Engineer: The target is YloU, a putative alkaline shock family protein from Nonomuraea: MTLPAHGVLIPAQRIPAEQRGRTRIEDRVVSSIALQAANEVEQVREVLHRRSPAARVDGDLTTIRVDVALDYPAPVRTIASEIRNHVARRVLELTGLEVAQVDVRVTSLEVRS

The starting binder is an antibody Fv: VH: QVQLQESGPGLVKPSETLSLTCTVSGFFDEDDDFHWVRQAPGKGLEWLGVIDLTGTTNYNTPFTSRLTISVDTSKNQFSLKLSSVTAADTAVYYCARQGFLGDWHWGQGTLVTVSS VL: EIVLTQSPDFQSVTPKEKVTITCRASQSIGMNLHWYQQKPDQSPKLLIKHVKRLMSGIPSRFSGSGSGTDFTLTINSLEAEDAATYYCQQTFDLPITFGQGTKLEIK

In silico complex, binder last:
């Protein structure tokens, strides 16, 4: 997804992840695959780790969110599309799960020095 | 388990600012997104924008100059302000929660009428 | 912006018959297509998420199919309570968009 948002607006008064329900082992495995696949895309400078797993599994279906930093300059929409397609393909190949959605959040554009 | 309730004035004068609050009960997932959607009488559904719990927003293009969505995590509320309203902004306004698994949960909606 | 076009706009149907409603997306959206039912003076009710995943509590006479750009909502053996307006929704990309709606009435 192309939600370009980099503001730190409100510190979370959030229920911790362990209180909101438990992370399933399937979620962690699919998350690891998704994060590795995102990192394989050219111009991805960094795949950021979320507090919650990047993926959640519901039966034979999975939904994925990844946060990335890209190299500047970058064609953000093109790179985001490449990330979405590559992550979906790799997860399907390695797990057999149907990928309902891959949301890509670009958190920053970073200049190479 | 998440329930949503819209609140705010039902009548707003033209050129003024429409202001609504959505109160969210139950558990939040930090990855949830919160949306505003409206429906003019007898018409279809129109997406206005989204906010996450970090306060990051995205607005539908026609509304970018008039729309502000904000979140107050201390009150489990998110809000909509739409400035410079006209009769075309008369609609039922819904707040909705989008979960990570793609489920959407909707409030009951609140009618806002823009009239002199 | 992804445009969703539903067909038909309106349909009057005899109880117990099969109803199909189509939704066509202006570009491929994979499986990011959802179906809603809305009755007068009510909020939209999610029937099916991700093309074919029936929500809890929704009767099995409802089903969805399709992928990419062409999607179908099917009601097998229509009941009187199914009279409503039906919307498809895509969540593939922002802005989130909905079809224009299909009003379903009982003959």
């Amino acid at each position: 997804m192309t939600l370009p948002a980099h503001g730190v607006l409100i510190p979370a008064q959030r229920i911790p992840a362990e209180q909101r329900g438990r992370t399933r082992i399937e979620d962690r495995v699919v998350s690891s695959i998704a994060l590795q696949a995102a990192n394989e895309v050219e111009q991805v400078r960094e795949v950021l780790h979320r507090r919650s797993p990047a993926a959640r599994v519901d039966g034979d279906l999975t939904t994925i969110r990844v946060d990335v930093a890209l190299d500047y300059p970058a064609p953000v929409r093109t790179i985001a599309s490449e990330i979405r397609n590559h992550v979906a393909r790799r997860v399907l190949e390695l797990t057999g799960l149907e990928v309902a959605q891959v949301d890509v959040r670009v958190t920053s554009l970073e200049v190479r020095s | 388990q998440v329930q949503l309730q819209e609140s705010g004035p039902g009548l707003v004068k033209p050129s003024e600012t429409l202001s609504l609050t959505c109160t969210v009960s139950g558990f939040f997932d930090e990855d949830d997104d919160f949306h505003w959607v409206r429906q003019a009488p007898g018409k279809g559904l129109e997406w206005l924008g989204v906010i996450d719990l970090t306060g990051t927003t995205n607005y539908n293009t026609p509304f970018t100059s008039r729309l502000t969505i904000s979140v107050d995590t201390s009150k489990n509320q998110f809000s909509l302000k739409l400035s410079s309203v006209t009769a075309a902004d008369t609609a039922v306004y819904y707040c909705a929660r989008q979960g990570f698994l793609g489920d959407w949960h909707w409030g009951q909606g609140t009618l806002v009428t823009v009239s002199s | 912006e992804i445009v969703l076009t539903q067909s038909p706009d309106f349909q009057s149907v005899t109880p117990k018959e099969k109803v199909t409603i189509t939704c066509r997306a202006s570009q491929s959206i994979g499986m990011n297509l959802h179906w809603y039912q809305q009755k007068p003076d009510q909020s939209p009710k999610l029937l099916i998420k991700h093309v074919k995943r029936l929500m809890s509590g929704i009767p099995s006479r409802f089903s969805g199919s399709g992928s990419g750009t062409d999607f179908t909502l099917t009601i097998n053996s229509l009941e009187a309570e199914d009279a409503a307006t039906y919307y498809c929704q895509q969540t593939f990309d922002l802005p989130i968009t909905f079809g224009q709606g299909t009003k379903l009435e009982i003959k």

How does it sit?

Analyst: All structures and binding effects here are computed predictions, not measurements. Numbering is sequential along each chain; binder residues carry VH or VL, and the rest are the target's.

Acidic VH loops face a set of arginines. VH Asp29 forms salt bridges with Arg20 and Arg56, VH Glu30 with Arg14, VH Asp31 with Arg50 and Arg56, VH Asp33 with Arg65, and VH Asp52 with Arg105. In CDR-H3, VH Phe100 and VH Leu101 lie against the target's strands. VL Asn32 and VL His50 meet Gln101 and Ala100, while VL Lys49, VL Lys52 and VL Arg53 pair with Asp58, Glu98 and Asp60. This is our first baseline.

Engineer: After VH Asp31Asn and VL Met31His, does the binder attach better?

Analyst: No, it is predicted to attach less well. VH Asp31 bridges two arginines and hydrogen-bonds to Ser52, whereas VL Met31 only grazes Glu98 and Ala100. Losing the charge is a plausible cause, but the variant has no reliable pose and neither mutation is isolated.

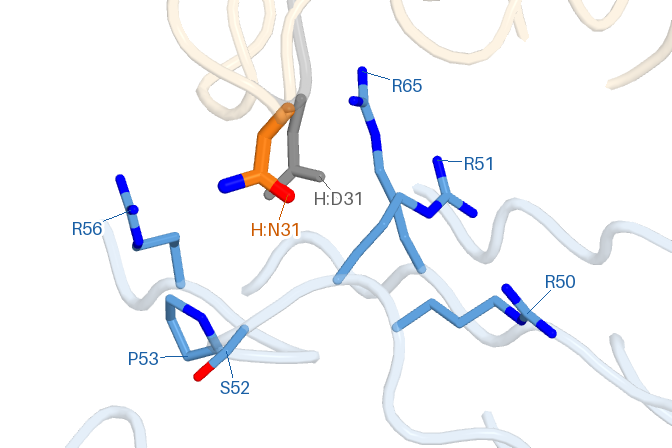
VH Asp31Asn near Arg50, Ser52 and Arg56, with the old side chain gray, the new one orange and target residues blue. Throughout, dashed lines are the polar contacts of just the one model drawn; the text counts only contacts that most of the models share.

Engineer: VH Phe28Val with VH Glu30Asp would impair recognition. True?

Analyst: Not true; predicted recognition stays steady, and the baseline is kept. The pose shifts, and VH Asp30 pairs with Arg51, giving up the glutamate's links to Arg14 and the Ser52 backbone. VH position 28 trades a faint touch on Ile15 for others on Ala12 and Gln13. One salt bridge may simply replace another.

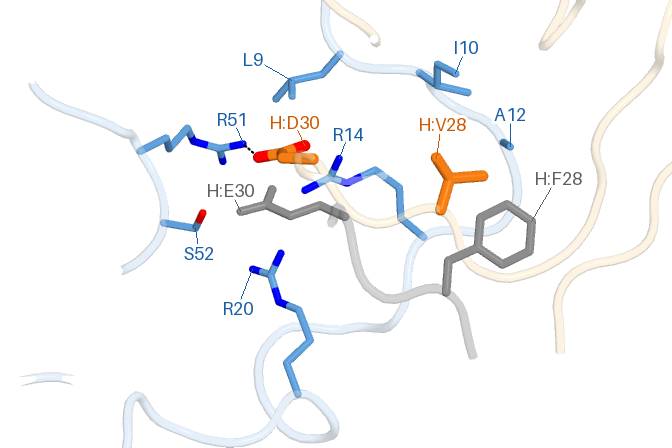
VH Glu30Asp and VH Phe28Val near Ala12, Arg14, Arg51 and Ser52.

Engineer: In what direction, if any, would VH Gly55Leu and VL Asn32Ile move binding?

Analyst: Sharply downward, in the prediction. VL Asn32 rests on Gln101, and VH Gly55 has no stable contact. The variant cannot be placed with confidence; leucine might strain CDR-H2, or isoleucine might fit poorly beside Gln101.

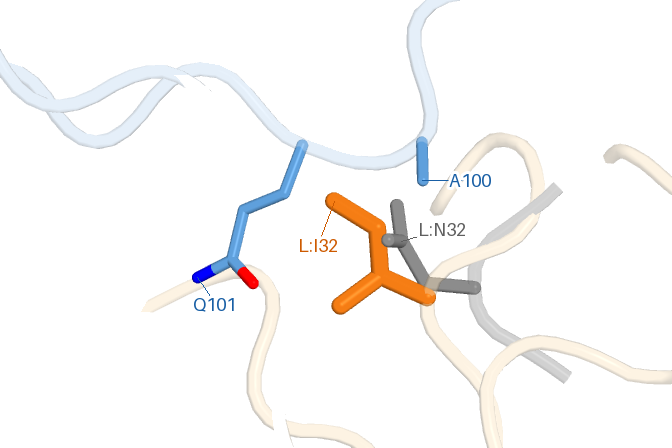
VL Asn32Ile beside Ala100 and Gln101.

Engineer: Does the binder attach better with VH Leu53Gln and VL Met31His?

Analyst: No, predicted attachment is far weaker, with no dependable pose. VH Leu53 only brushes Ile10, and VL Met31 is similarly peripheral, so the contacts don't explain the drop. Both trials containing VL Met31His lose, which makes it a suspect only.

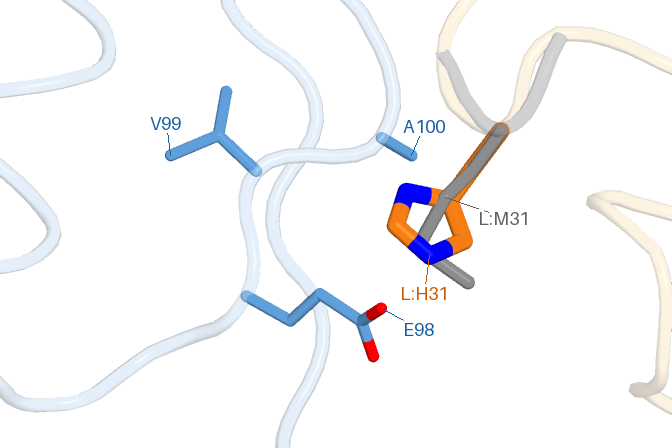
VL Met31His near Glu98, Val99 and Ala100.

Engineer: VH Glu30Asp, VH Gly55Pro, VH Phe100Pro and VL Phe92Asp would impair recognition. True?

Analyst: True, predicted recognition suffers badly, and no clear pose emerges. VH Phe100 covers Ala55, Arg56, Thr63, Ile64 and Arg65, a surface proline is too small to span. That seems the likeliest cause, though the prolines could also bend their loops, and VL Phe92, lightly touching Met1 and Arg84, changes too.

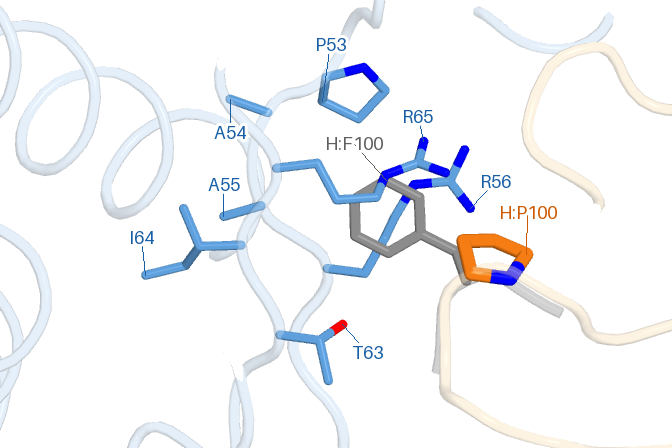
VH Phe100Pro with Ala55, Arg56, Thr63, Ile64 and Arg65.

Engineer: Which way, if any, would VH Asp33Pro, VH Asn58His, VL Asn32Asp and VL Leu94Arg move binding?

Analyst: Downward, as modelled, leaving the pose uncertain. Proline removes the acid that pairs with Arg65, and VL Asp32 puts a charge where a neutral amide meets Gln101. Either could matter. The other two positions have no lasting contact in the baseline.

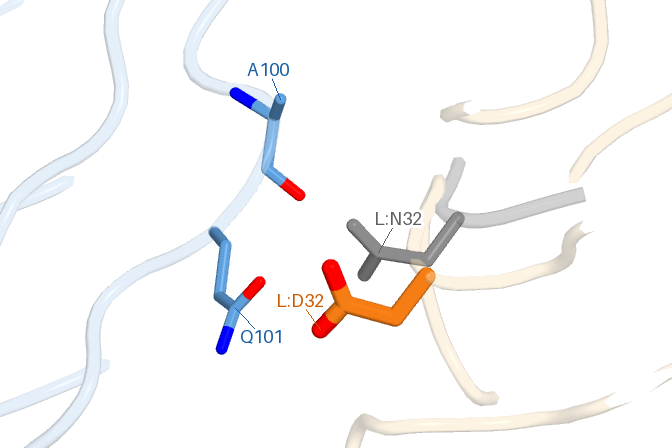
VL Asn32Asp beside Ala100 and Gln101.

Engineer: After VH Asp29Glu, VH Thr54Glu, VH Gly55Asn and VL Thr91Tyr, is attachment better?

Analyst: No, it is predicted to be about as before, so the baseline stands. In a shifted pose, VH Glu29 loses the bridges to Arg20 and Arg56, and VH Glu54 takes over Arg50 from VH Asp31. VL Tyr91 settles against Gln101 and VH Asp33 gains Arg105, but VH Phe27 leaves Ile15. Gains and losses appear to cancel.

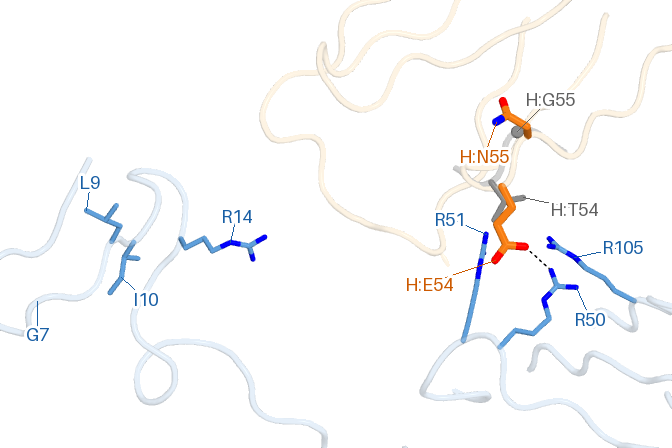
VH Thr54Glu and VH Gly55Asn near Leu9, Arg50 and Arg105.

Engineer: VL Asn32His, VL His50Gln, VL Lys52His and VL Asp93Trp would impair recognition. True?

Analyst: True, the computed loss is large. The original residues contact Gln101, Ala100, Glu98 and Met1, respectively. Histidine, being mostly neutral, probably cannot replace lysine's salt bridge to Glu98, and tryptophan adds considerable bulk. With no trustworthy pose and so many mutations, the cause stays open.

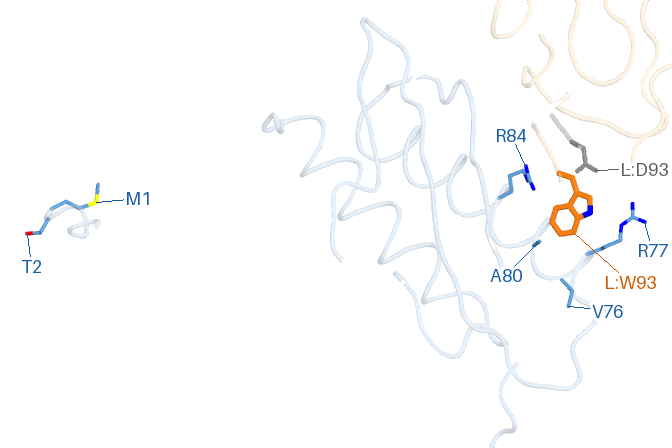
VL Asp93Trp near Met1, Arg77 and Arg84.

Engineer: Where, if anywhere, would VH Phe27Gly and VH Asp29Ser take binding?

Analyst: Downward, by prediction. Glycine removes the ring lying on Ile15, and serine removes the charge facing Arg20 and Arg56. Either could loosen CDR-H1, although the variant's placement is unresolved.

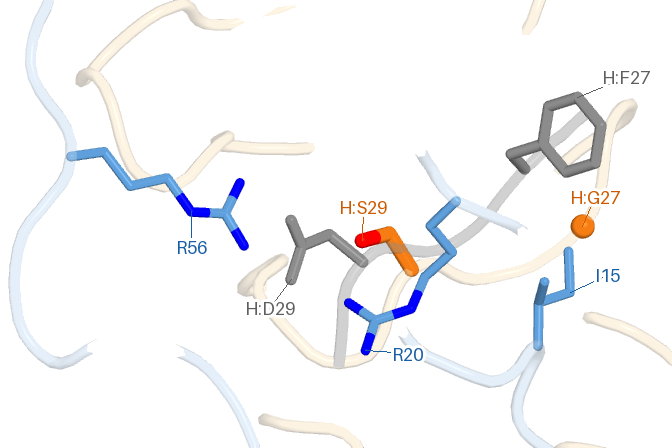
VH Phe27Gly and VH Asp29Ser, laid onto the baseline pose, near Ile15, Arg20 and Arg56.

Engineer: Does VH Phe100Ile alone make the binder attach better?

Analyst: No, it is expected to attach less well, and its pose is uncertain. This trial isolates the residue spanning the strands from Ala55 and Arg56 across to Thr63, Ile64 and Arg65. Isoleucine is also hydrophobic, so the patch seems to need the breadth of a flat ring.

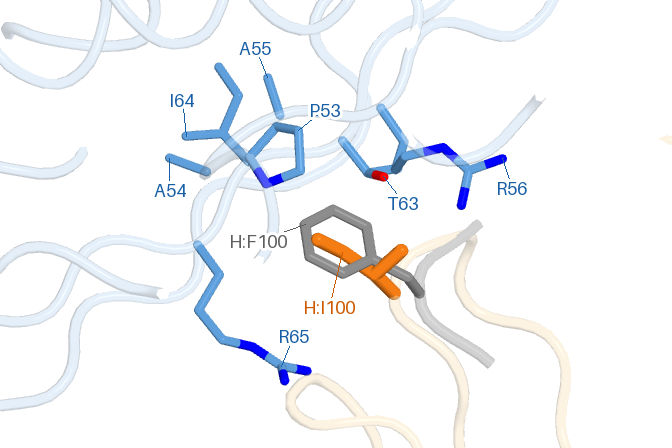
VH Phe100Ile with Ala55, Arg56, Thr63, Ile64 and Arg65.

Engineer: VH Asp52Glu, VH Gln98Glu, VH Leu101Phe and VL Leu94Glu would impair recognition. True?

Analyst: True, modelled recognition is much poorer, with no settled pose. VH Leu101 fits against Arg56 and Asp58, where phenylalanine may be too bulky. The acid facing Arg105 keeps its charge, while the other mutations add charges at positions without steady contact. Their effects can't be separated.

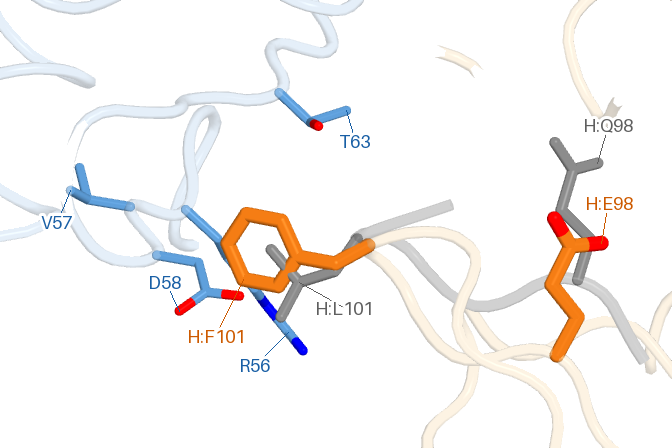
VH Leu101Phe and VH Gln98Glu near Arg56, Asp58 and Thr63.

Engineer: In what direction, if any, would VH Phe28Val and VH Gly99Thr move binding?

Analyst: Upward, in the prediction, and both enter the baseline. Faint touches on Ile15 and Arg65 disappear as the pose shifts, so contacts don't explain the gain. Threonine might stiffen CDR-H3 next to VH Phe100, but it is not tested alone.

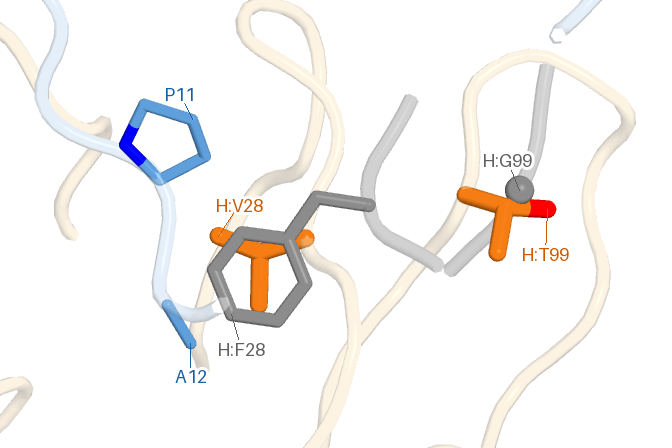
VH Phe28Val and VH Gly99Thr, with Pro11 and Ala12.

Engineer: On that baseline, does VL Asn32Val improve attachment?

Analyst: Yes, predicted attachment improves, and the mutation is kept. Valine rests on Gln101 as asparagine does, but the pose adjusts: VL His50 gains a hydrogen bond to Gln101, and VH Val28 reaches Leu9. A compact nonpolar side chain may let this region seat better.

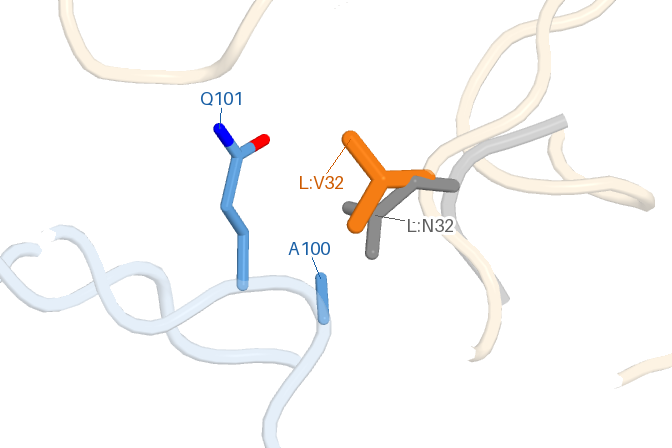
VL Asn32Val beside Ala100 and Gln101.

Engineer: VH Val28Ile with VH Thr54Ser would impair recognition. True?

Analyst: Not true; recognition is predicted to improve, and both are carried forward. VH Val28 lies against Leu9 and Ile10, and VH Thr54 skims Ala5 and His6. After another shift in pose, neither replacement holds a contact, so the interface offers no evident explanation.

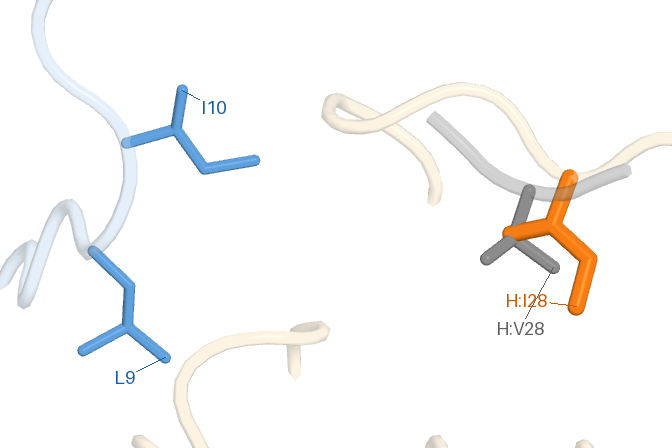
VH Val28Ile with Leu9 and Ile10.

Engineer: Which way, if any, would VH Asp31Gln, VH Phe100Tyr, VL Met31Glu and VL Val32Tyr move binding?

Analyst: Steeply downward, as computed, with no reliable pose. Glutamine removes the charge facing Arg50 and Arg56. VL Met31 now lies against Glu98, which could repel a glutamate. The tyrosines add a hydroxyl at the strand patch and bulk beside Gln101. Any of these might contribute.

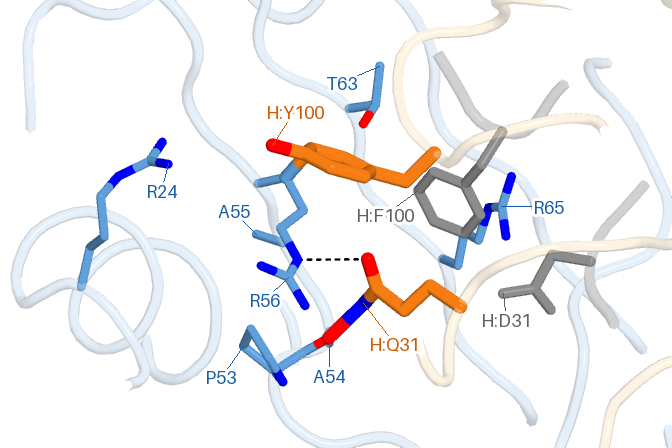
VH Phe100Tyr and VH Asp31Gln near Ala55, Arg56, Thr63 and Arg65.

Engineer: After VH Ser54Tyr, VH Thr56Tyr, VH Leu101His and VL His50Val, does the binder attach better?

Analyst: No, it is predicted to attach far less well and cannot be placed reliably. Valine cannot make the side-chain hydrogen bond that VL His50 offers Gln101, and histidine may pack less well than leucine against Arg56 and Asp58. The tyrosines replace residues with no steady contact, but their size could also interfere.

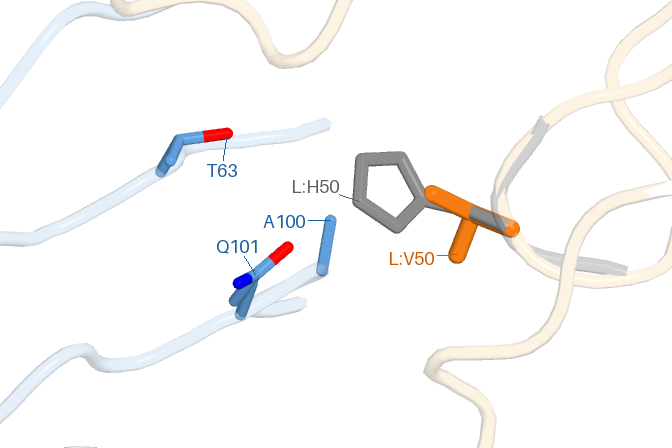
VL His50Val, laid onto the baseline pose, near Thr63, Ala100 and Gln101.

Engineer: VH Phe27Val, VH Ile28Val, VH Glu30Asp and VH Asp52Glu would impair recognition. True?

Analyst: Not true; predicted recognition improves, and all four are kept. In the baseline, VH Asp52 now only just reaches Arg105, and the longer glutamate restores the salt bridge. The three new CDR-H1 residues make no stable contact, so VH Glu30's packing on Ser52 goes. As the pose shifts, VH Phe100 gains a backbone hydrogen bond to Thr63, VL Arg53 swaps Asp58 for Glu98, and VH Asp31 loses Arg50. The extra reach may help, but the gain belongs to the group.

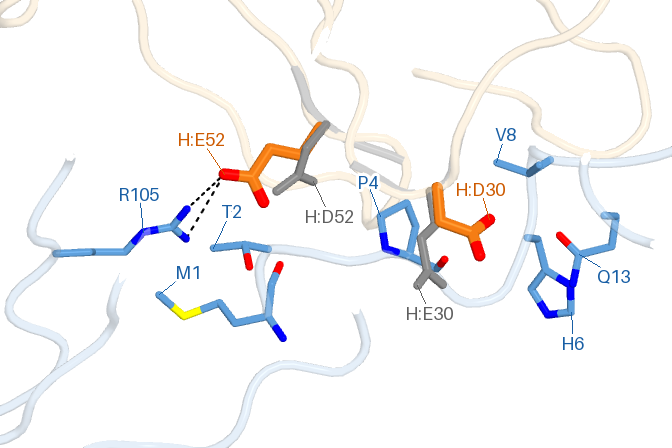
VH Glu30Asp and VH Asp52Glu, with the old binder laid onto the new pose, showing His6, Val8, Gln13 and Arg105.

Engineer: Which design ranks best overall?

Analyst: That last variant, predicted to bind far better than the start. Its VH carries Phe27Val, Phe28Val, Glu30Asp, Asp52Glu, Thr54Ser and Gly99Thr, and its VL carries Asn32Val: VH: QVQLQESGPGLVKPSETLSLTCTVSGVVDDDDDFHWVRQAPGKGLEWLGVIELSGTTNYNTPFTSRLTISVDTSKNQFSLKLSSVTAADTAVYYCARQTFLGDWHWGQGTLVTVSS VL: EIVLTQSPDFQSVTPKEKVTITCRASQSIGMVLHWYQQKPDQSPKLLIKHVKRLMSGIPSRFSGSGSGTDFTLTINSLEAEDAATYYCQQTFDLPITFGQGTKLEIK

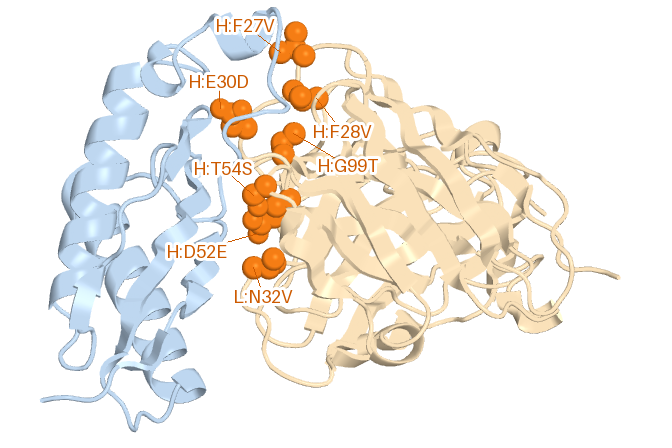
The final complex, with the target pale blue, the binder pale orange and side chains that differ from the start as orange spheres.

Engineer: What does this target want from a binder?

Analyst: The predictions favor a hydrophobic centre flanked by complementary charges. In the confidently modelled final interface, VH Phe100 lays a flat ring across the strands, with aliphatic VH Leu101 beside it. Acids meet the arginines: VH Asp29 at Arg20 and Arg56, VH Asp31 at Arg56, VH Asp33 at Arg65 and VH Glu52 at Arg105.

They also favor compact VL Val32 and hydrogen-bonding VL His50 at Gln101, with basic VL Lys52 and VL Arg53 facing Glu98 and Asp60. VL Phe92 adds packing against Arg84, and VL Asp93 pairs with Arg77. VH positions 28, 30 and 54 leave room for variation.

The clearest thing to avoid is losing the ring at VH position 100. Combined mutations also argue, less firmly, against neutralizing the salt-bridging CDR-H1 acids, replacing VH Leu101, VL Met31 or VL His50, or putting anything large or charged at VL position 32.